Reading a nanobody interface against a barrier-to-autointegration factor-like protein

The target is a barrier-to-autointegration factor-like protein from a bilaterian animal. The site is a helical surface that mixes hydrophobic and charged side chains.

Target sequence: MTTSQKHRRFCCEPMGDKLVYDLPGIGPVLGGRLQNKGLIRARDVLGRFLILNKDEWKFKSWLRDSCGANAKQQRDCYNCLREWTSNNL

Starting nanobody (VHH): DVQLVESGGGLVQPGGSLRLSCAYSGSVSSLSFVDWYRQAPGKERELVAGIDIKYDDEADSTNYADSVKGRFTISRDSAKNTVYLQMNSLKPEDTAVYYCNALRVSETGGYDYWGQGTQVTVSS

The two are predicted to dock like this:
Amino acid sequence: MTTSQKHRRFCCEPMGDKLVYDLPGIGPVLGGRLQNKGLIRARDVLGRFLILNKDEWKFKSWLRDSCGANAKQQRDCYNCLREWTSNNL
Amino acid sequence: DVQLVESGGGLVQPGGSLRLSCAYSGSVSSLSFVDWYRQAPGKERELVAGIDIKYDDEADSTNYADSVKGRFTISRDSAKNTVYLQMNSLKPEDTAVYYCNALRVSETGGYDYWGQGTQVTVSS
Repeated sequence: MTTSQKHRRFCCEPMGDKLVYDLPGIGPVLGGRLQNKGLIRARDVLGRFLILNKDEWKFKSWLRDSCGANAKQQRDCYNCLREWTSNNL
Repeated sequence: DVQLVESGGGLVQPGGSLRLSCAYSGSVSSLSFVDWYRQAPGKERELVAGIDIKYDDEADSTNYADSVKGRFTISRDSAKNTVYLQMNSLKPEDTAVYYCNALRVSETGGYDYWGQGTQVTVSS
């Protein structure tokens, strides 16, 4: 299976001022919950990913606790941030 | 502040077992994860196992490195503020200093705390 178009688009660009909704796996409902906790932009979620040492299990647990992400949503967001950080940091 | 004290290391023959303990104390109420890492001579420190301790009344969520799955079990006793690593079917490649790490994640950042480490030697 190939990665989604949302994933490819995100990973081929600078993160800039992208919103949390631009992250793969994060739609209007999950994004709204993240924004209610003060995580407005994709870079804010990246910050949490880095605090968690880019650890897959910890990040997925945090994402579920923070916005209720299911297993697919967790995987999609993690894979995107892993790839983006590998290419850009 | 949080203090971690590891214990239970030692010398054991291949195929043997050891149980490591990590007692955490101090300002522990907001800790999110407790992990075991290990570092063999000349190698980088690597994650061995982790346990999510955020909630006392939920089943524990755990994670393991592929190299130890099926042989090692992480668990906790929340009443004693202690995390355990049960190590079975030990192999020479498990020889390392094992470190306990506790991670606090807050809205403003993350803090982690390390123990001093305990030596595990698997040798005939």

All structures and binding changes here are computed, and none is measured. Numbering runs sequentially along each chain, without an antibody scheme. Every mutation is in the binder, and each design is built on and compared with the incumbent, the best so far.

At the start, the binder's Phe33 and Asp35 in CDR1 meet the middle of the site. CDR2 lies toward the target's Trp57 and Asp65, and CDR3 toward its Arg48, Ile51 and Leu52.

The first design is D35S+G50H. Asp35 forms a salt bridge with the target's Lys58, and Gly50 in CDR2 grazes the target's Trp57. Predicted binding is much worse, and no reliable pose emerges. Losing the charge pair could be responsible, as could forcing a ring into a glycine's space.

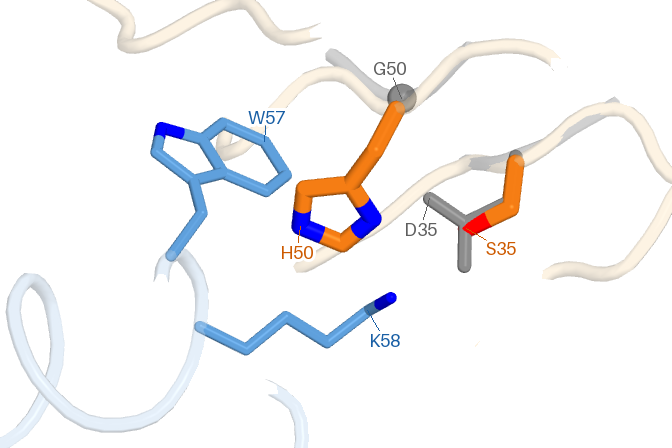
D35S+G50H overlaid on the earlier pose near target Trp57 and Lys58, with old side chains gray, new ones orange and target residues blue. The close-ups each come from a single predicted structure, whose polar contacts are dashed; a bond that most other predictions lack is treated as absent in the text.

G110A adds a methyl group to a CDR3 glycine that just brushes the target's Ile51. The modelled interaction is essentially unchanged, and the incumbent stays. Alanine makes the same faint contact. The binder's Tyr55 gains packing on target Asp65 while its Val105 loses target Ile51, possibly an even trade.

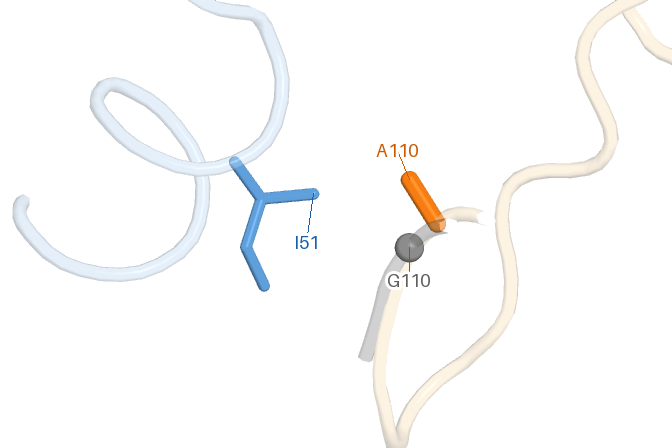
G110A beside target Ile51.

I53M changes a CDR2 residue with no lasting target contact. This design is predicted to bind better and becomes the incumbent. Met53 makes no lasting contact either, but the binder's Asp52 trades a hydrogen bond to target Ser61 for a salt bridge with target Arg64, and the backbone of its Ser106 hydrogen-bonds to target Arg48. Binder Lys54 loses its salt bridge to target Asp65, and binder Leu103 leaves target Lys58. The benefit is probably indirect, through how the loops settle.

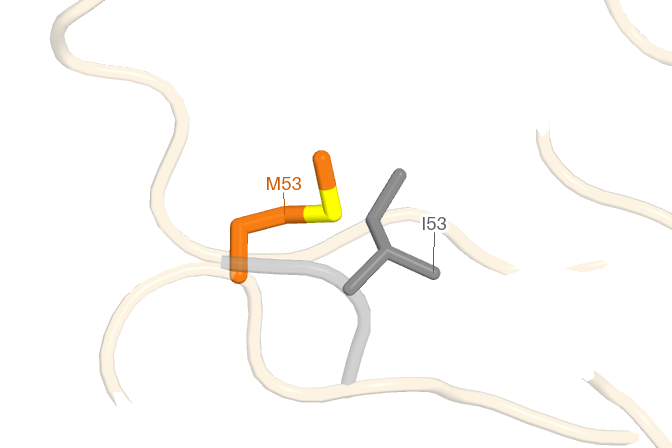
I53M, with no target residue near enough to draw.

In F33V+T108K, Phe33 rests against the target's Leu52, Trp57, Lys58 and Ser61, while Thr108 in CDR3 skims its Arg48. The modelled interaction gets far weaker, with no dependable pose. Valine likely cannot fill the ring's space, and lysine may repel Arg48, but the two effects are not separated.

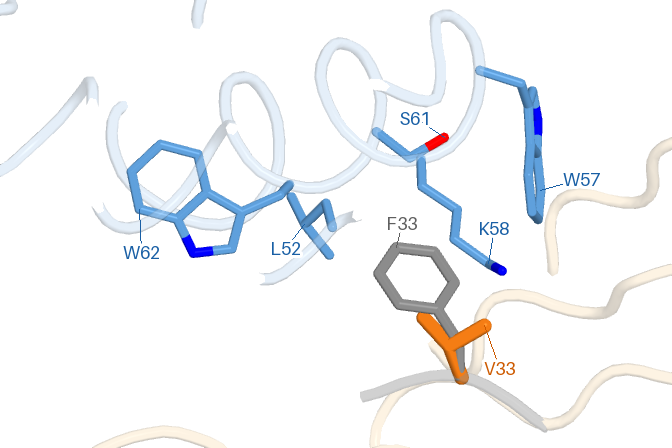
F33V overlaid on the earlier pose among target Leu52, Trp57, Lys58, Ser61 and Trp62.

G109R puts a long, positive side chain on a CDR3 glycine at the edge of target Ile51. Predicted binding falls sharply. Arginine still only grazes Ile51. Over in CDR2, Asp52 loses its bridge to target Arg64, while Lys54 and Tyr55 gain polar contacts with target Asp65. The loop may need glycine's flexibility or small size, with the disturbance spreading across the interface.

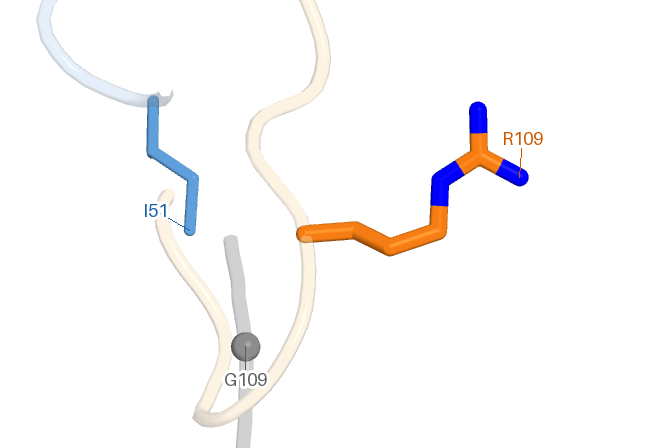
G109R beside target Ile51.

D52V replaces the CDR2 aspartate that lies against target Trp57 and pairs with Arg64, close to the like-charged Asp65. The design is predicted to bind worse. Valine keeps the Trp57 packing and removes the possible repulsion but cannot form the salt bridge, which suggests the bridge is worth more than the repulsion costs.

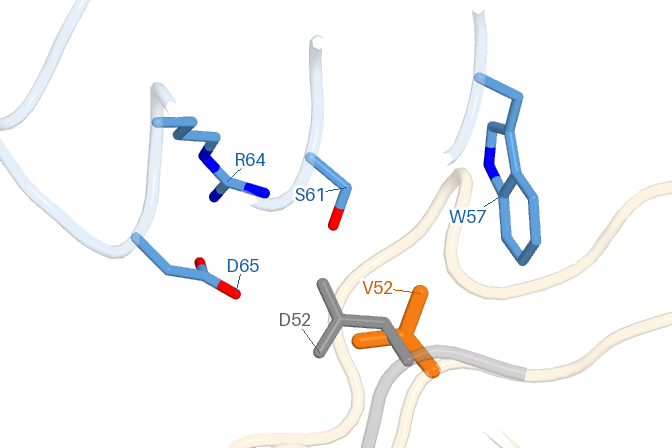
D52V near target Trp57, Ser61, Arg64 and Asp65.

D35S+D52A takes away the acids that pair with target Lys58 and Arg64, respectively. Here the modelled interaction weakens greatly. Ser35 hardly reaches Lys58, and Ala52 keeps only the Trp57 packing. Binder Tyr37 picks up a hydrogen bond to Lys58, and binder Lys54 pairs with target Asp65 but sits near the positive Arg64. These contacts apparently cannot replace the original bridges.

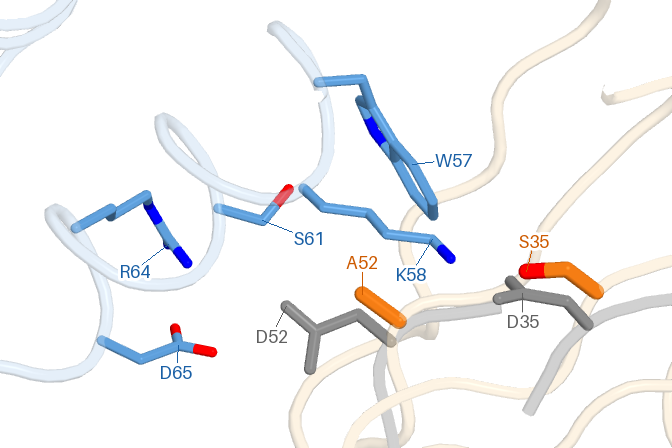
D35S+D52A near target Trp57, Lys58, Arg64 and Asp65.

I51M alters the binder's own Ile51, in CDR2, which lightly touches target Trp57. Predicted binding holds about level, so the mutation is not kept. Methionine makes the same marginal contact, and either hydrophobic side chain seems to serve.

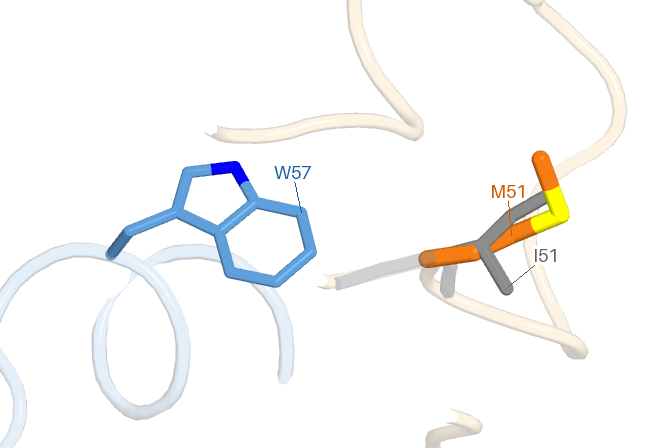
I51M beside target Trp57.

Y55D+L103S changes Tyr55 in CDR2, which leans on target Arg64 and Asp65, and Leu103 in CDR3, which skirts target Ile51 and Leu52. The pair is predicted to bind far worse and has no trustworthy pose. Both mutations strip away nonpolar surface, and the new aspartate could repel Asp65, so either might be the cause.

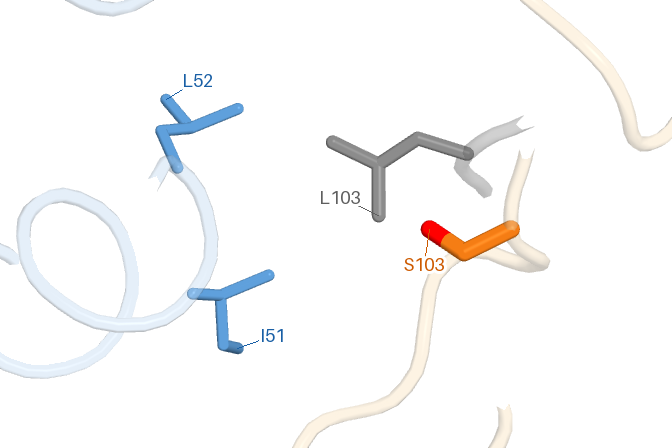
L103S overlaid on the earlier pose near target Ile51 and Leu52.

F33P+E107S replaces the ring lying across target Leu52, Trp57, Lys58 and Ser61, along with a CDR3 glutamate whose backbone hydrogen-bonds to target Arg48. Modelled binding drops steeply, and the placement is uncertain. Proline both removes the aromatic surface and constrains the backbone, a plausible cause, though this pair cannot assign blame.

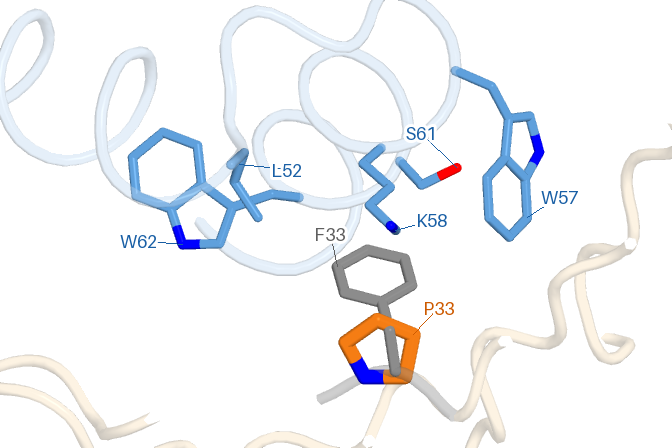
F33P overlaid on the earlier pose among target Leu52, Trp57, Lys58, Ser61 and Trp62.

F33D changes that same ring alone, putting an acid near target Leu52, Trp57 and Lys58. The modelled interaction becomes much weaker, again without a credible pose. Even with a lysine nearby, charge does not substitute. Together with the valine and proline designs, this points to a need for a large hydrophobic side chain.

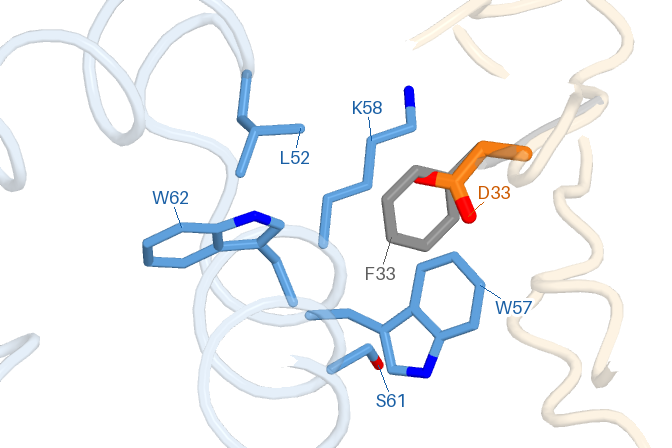
F33D overlaid on the earlier pose among target Leu52, Trp57, Lys58, Ser61 and Trp62.

L103D+G109K charges two CDR3 positions, Leu103 at the margin of target Ile51 and Leu52, and Gly109 beside Ile51. Binding is predicted to be much worse, and no convincing pose is found. Charges are costly to bury against aliphatic residues, and the loop also loses a glycine. Either could matter.

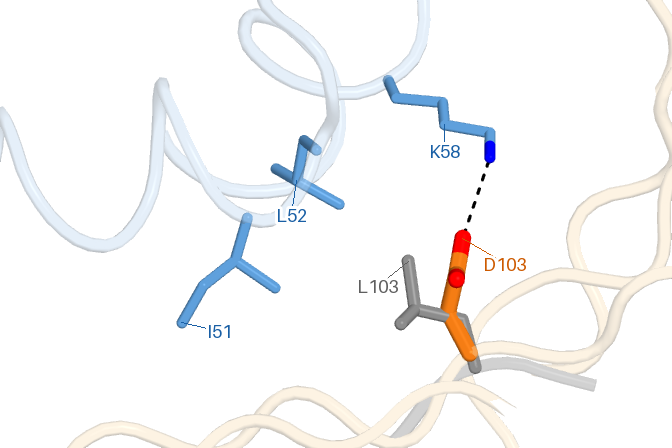
L103D near target Ile51, Leu52 and Lys58.

D52Q puts a neutral amide in place of the acid that contacts target Trp57 and bridges to Arg64. The modelled interaction gets weaker. Gln52 retains the Trp57 packing and hydrogen-bonds to target Asp65, but the bridge is gone and binder Lys54 now lies near Arg64. As with valine, the missing negative charge is the likely reason.

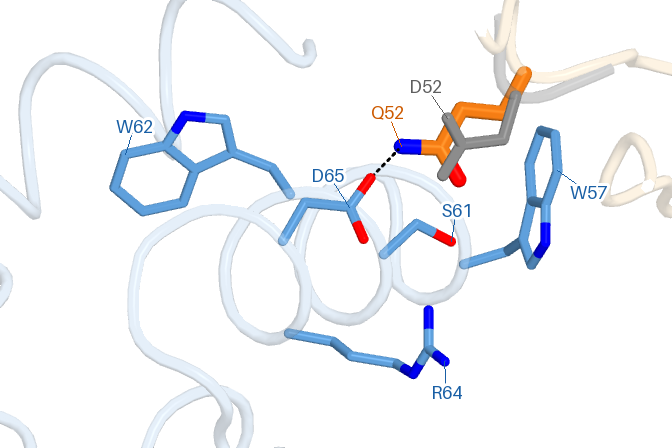
D52Q near target Trp57, Arg64 and Asp65.

Y55Q swaps out only the tyrosine resting on target Arg64 and Asp65. Predicted binding suffers badly, leaving no well-defined pose. Glutamine can still hydrogen-bond, so what is missed is probably the broad, flat ring.

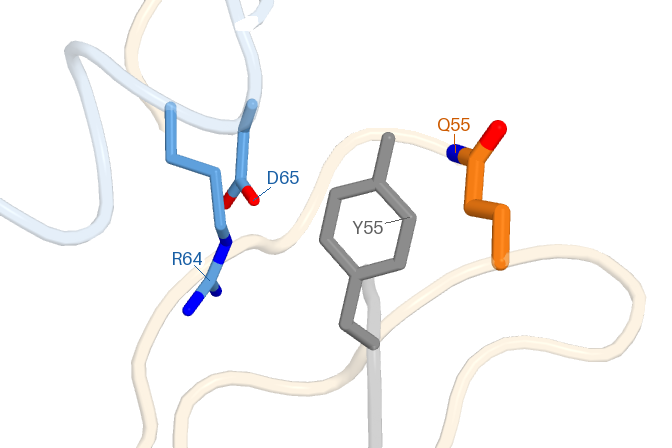
Y55Q overlaid on the earlier pose near target Arg64 and Asp65.

V105F enlarges a CDR3 valine that sits against target Ile51 and Leu52. The modelled interaction gets stronger, and this becomes the incumbent, carrying I53M+V105F. Phe105 keeps both contacts and also reaches target Arg48 and Trp62. Binder Phe33 now packs against Trp62 too, and binder Leu103 against Ile51. The ring appears to fill a hydrophobic patch that valine only partly covers.

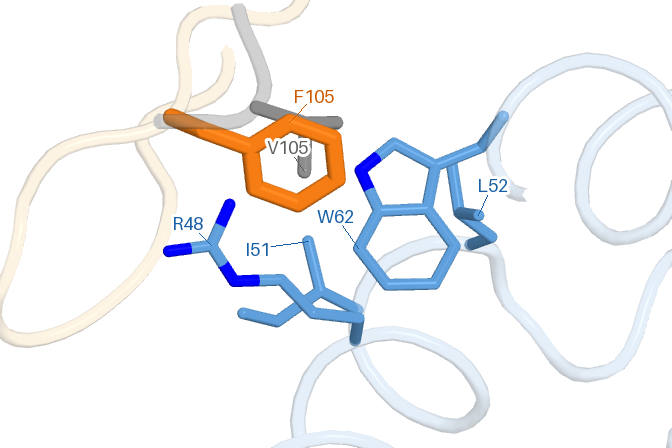
V105F among target Arg48, Ile51, Leu52 and Trp62.

S106T adds a methyl group to the CDR3 serine whose backbone hydrogen-bonds to target Arg48. There is no real change in predicted binding, and serine stays. Threonine keeps the bond, as one would expect for a main-chain contact.

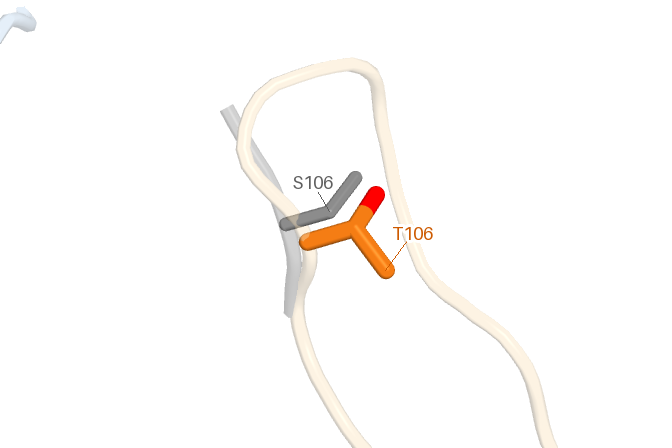
S106T, with no target residue near enough to draw.

Y55Q returns on the Phe105 background, where the tyrosine lies against target Arg64. It is predicted to bind far worse. Gln55 has no persistent contact, and the binder loses both the Asp52 bridge to Arg64 and the Phe33 packing on target Trp62. Binder Lys54 pairs with target Asp65 and binder Ser61 hydrogen-bonds to target Trp57, but binder Glu58 comes near the like-charged Asp65. The tyrosine may hold CDR2 in position.

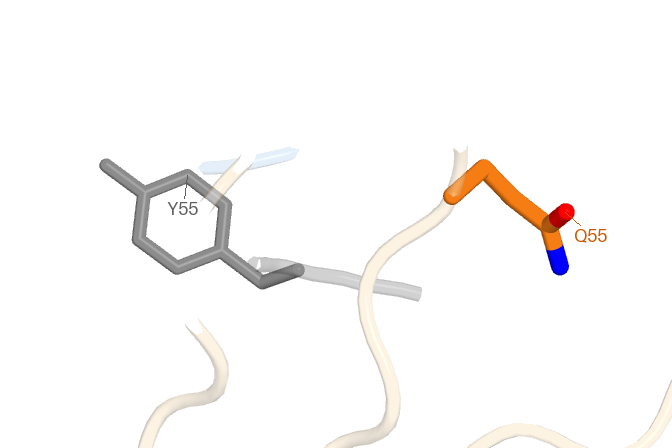
Y55Q with the earlier binder overlaid on the new pose and no target residue near enough to draw.

G109E places an acid on the glycine bordering target Ile51. A large loss in modelled binding follows. Glutamate only brushes Ile51 and target Arg48, without a salt bridge, although binder Glu107 regains a backbone hydrogen bond to Arg48. The contacts explain little. Since both charges fare badly here, glycine's size or flexibility is the likelier requirement.

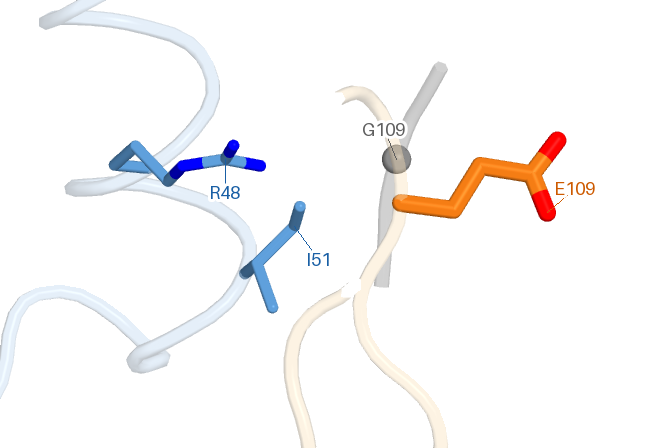
G109E near target Arg48 and Ile51.

E58D+E107S shortens Glu58 in CDR2, which has no regular target contact, and neutralizes Glu107, now only grazing target Arg48. The design is predicted to bind better and takes over as the incumbent. Neither new residue holds a target contact, so the gain is unexplained and cannot be credited to either alone. It does suggest that proline was the problem in F33P+E107S.

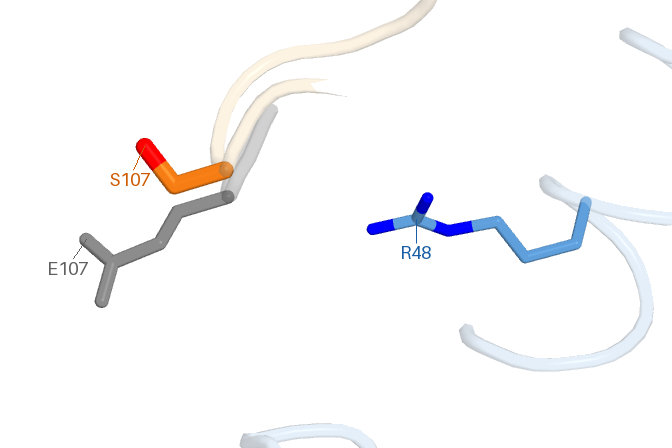
E107S near target Arg48.

The best design overall is I53M+E58D+V105F+E107S. It is predicted to bind far better than the start, with a confidently modelled interface.

Final sequence: DVQLVESGGGLVQPGGSLRLSCAYSGSVSSLSFVDWYRQAPGKERELVAGIDMKYDDDADSTNYADSVKGRFTISRDSAKNTVYLQMNSLKPEDTAVYYCNALRFSSTGGYDYWGQGTQVTVSS

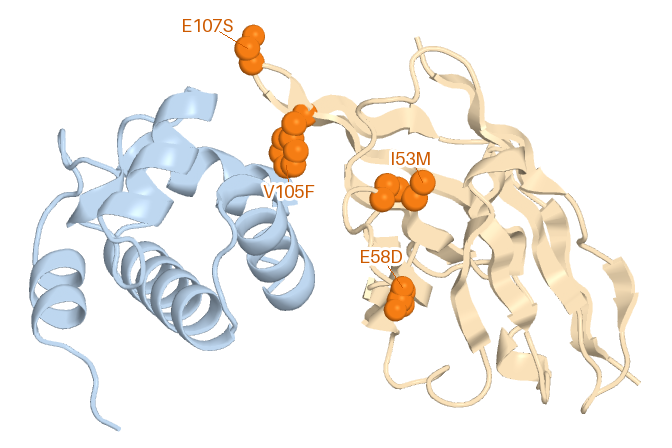
The final complex, with the target pale blue, the binder pale orange and the side chains that differ from the start as orange spheres.

For this target, the predictions favor an aromatic core supported by acids. Binder Phe33 covers target Leu52, Trp57, Lys58 and Ser61, and Phe105 covers Arg48, Ile51, Leu52 and Trp62. Binder Asp52 should stay negative for target Arg64, with the ring of Tyr55 against that same arginine. Asp35, paired with target Lys58, and Leu103, on target Ile51, also look worth keeping, though each is only changed alongside another mutation. Binder Ser106 holds target Arg48 through its backbone and tolerates threonine.

The predictions disfavor small or charged residues at binder position 33, neutral ones at 52, loss of the ring at 55, and long charged side chains in place of Gly109. Loop positions away from the target also deserve attention, since Met53 improves modelled binding without a steady contact of its own.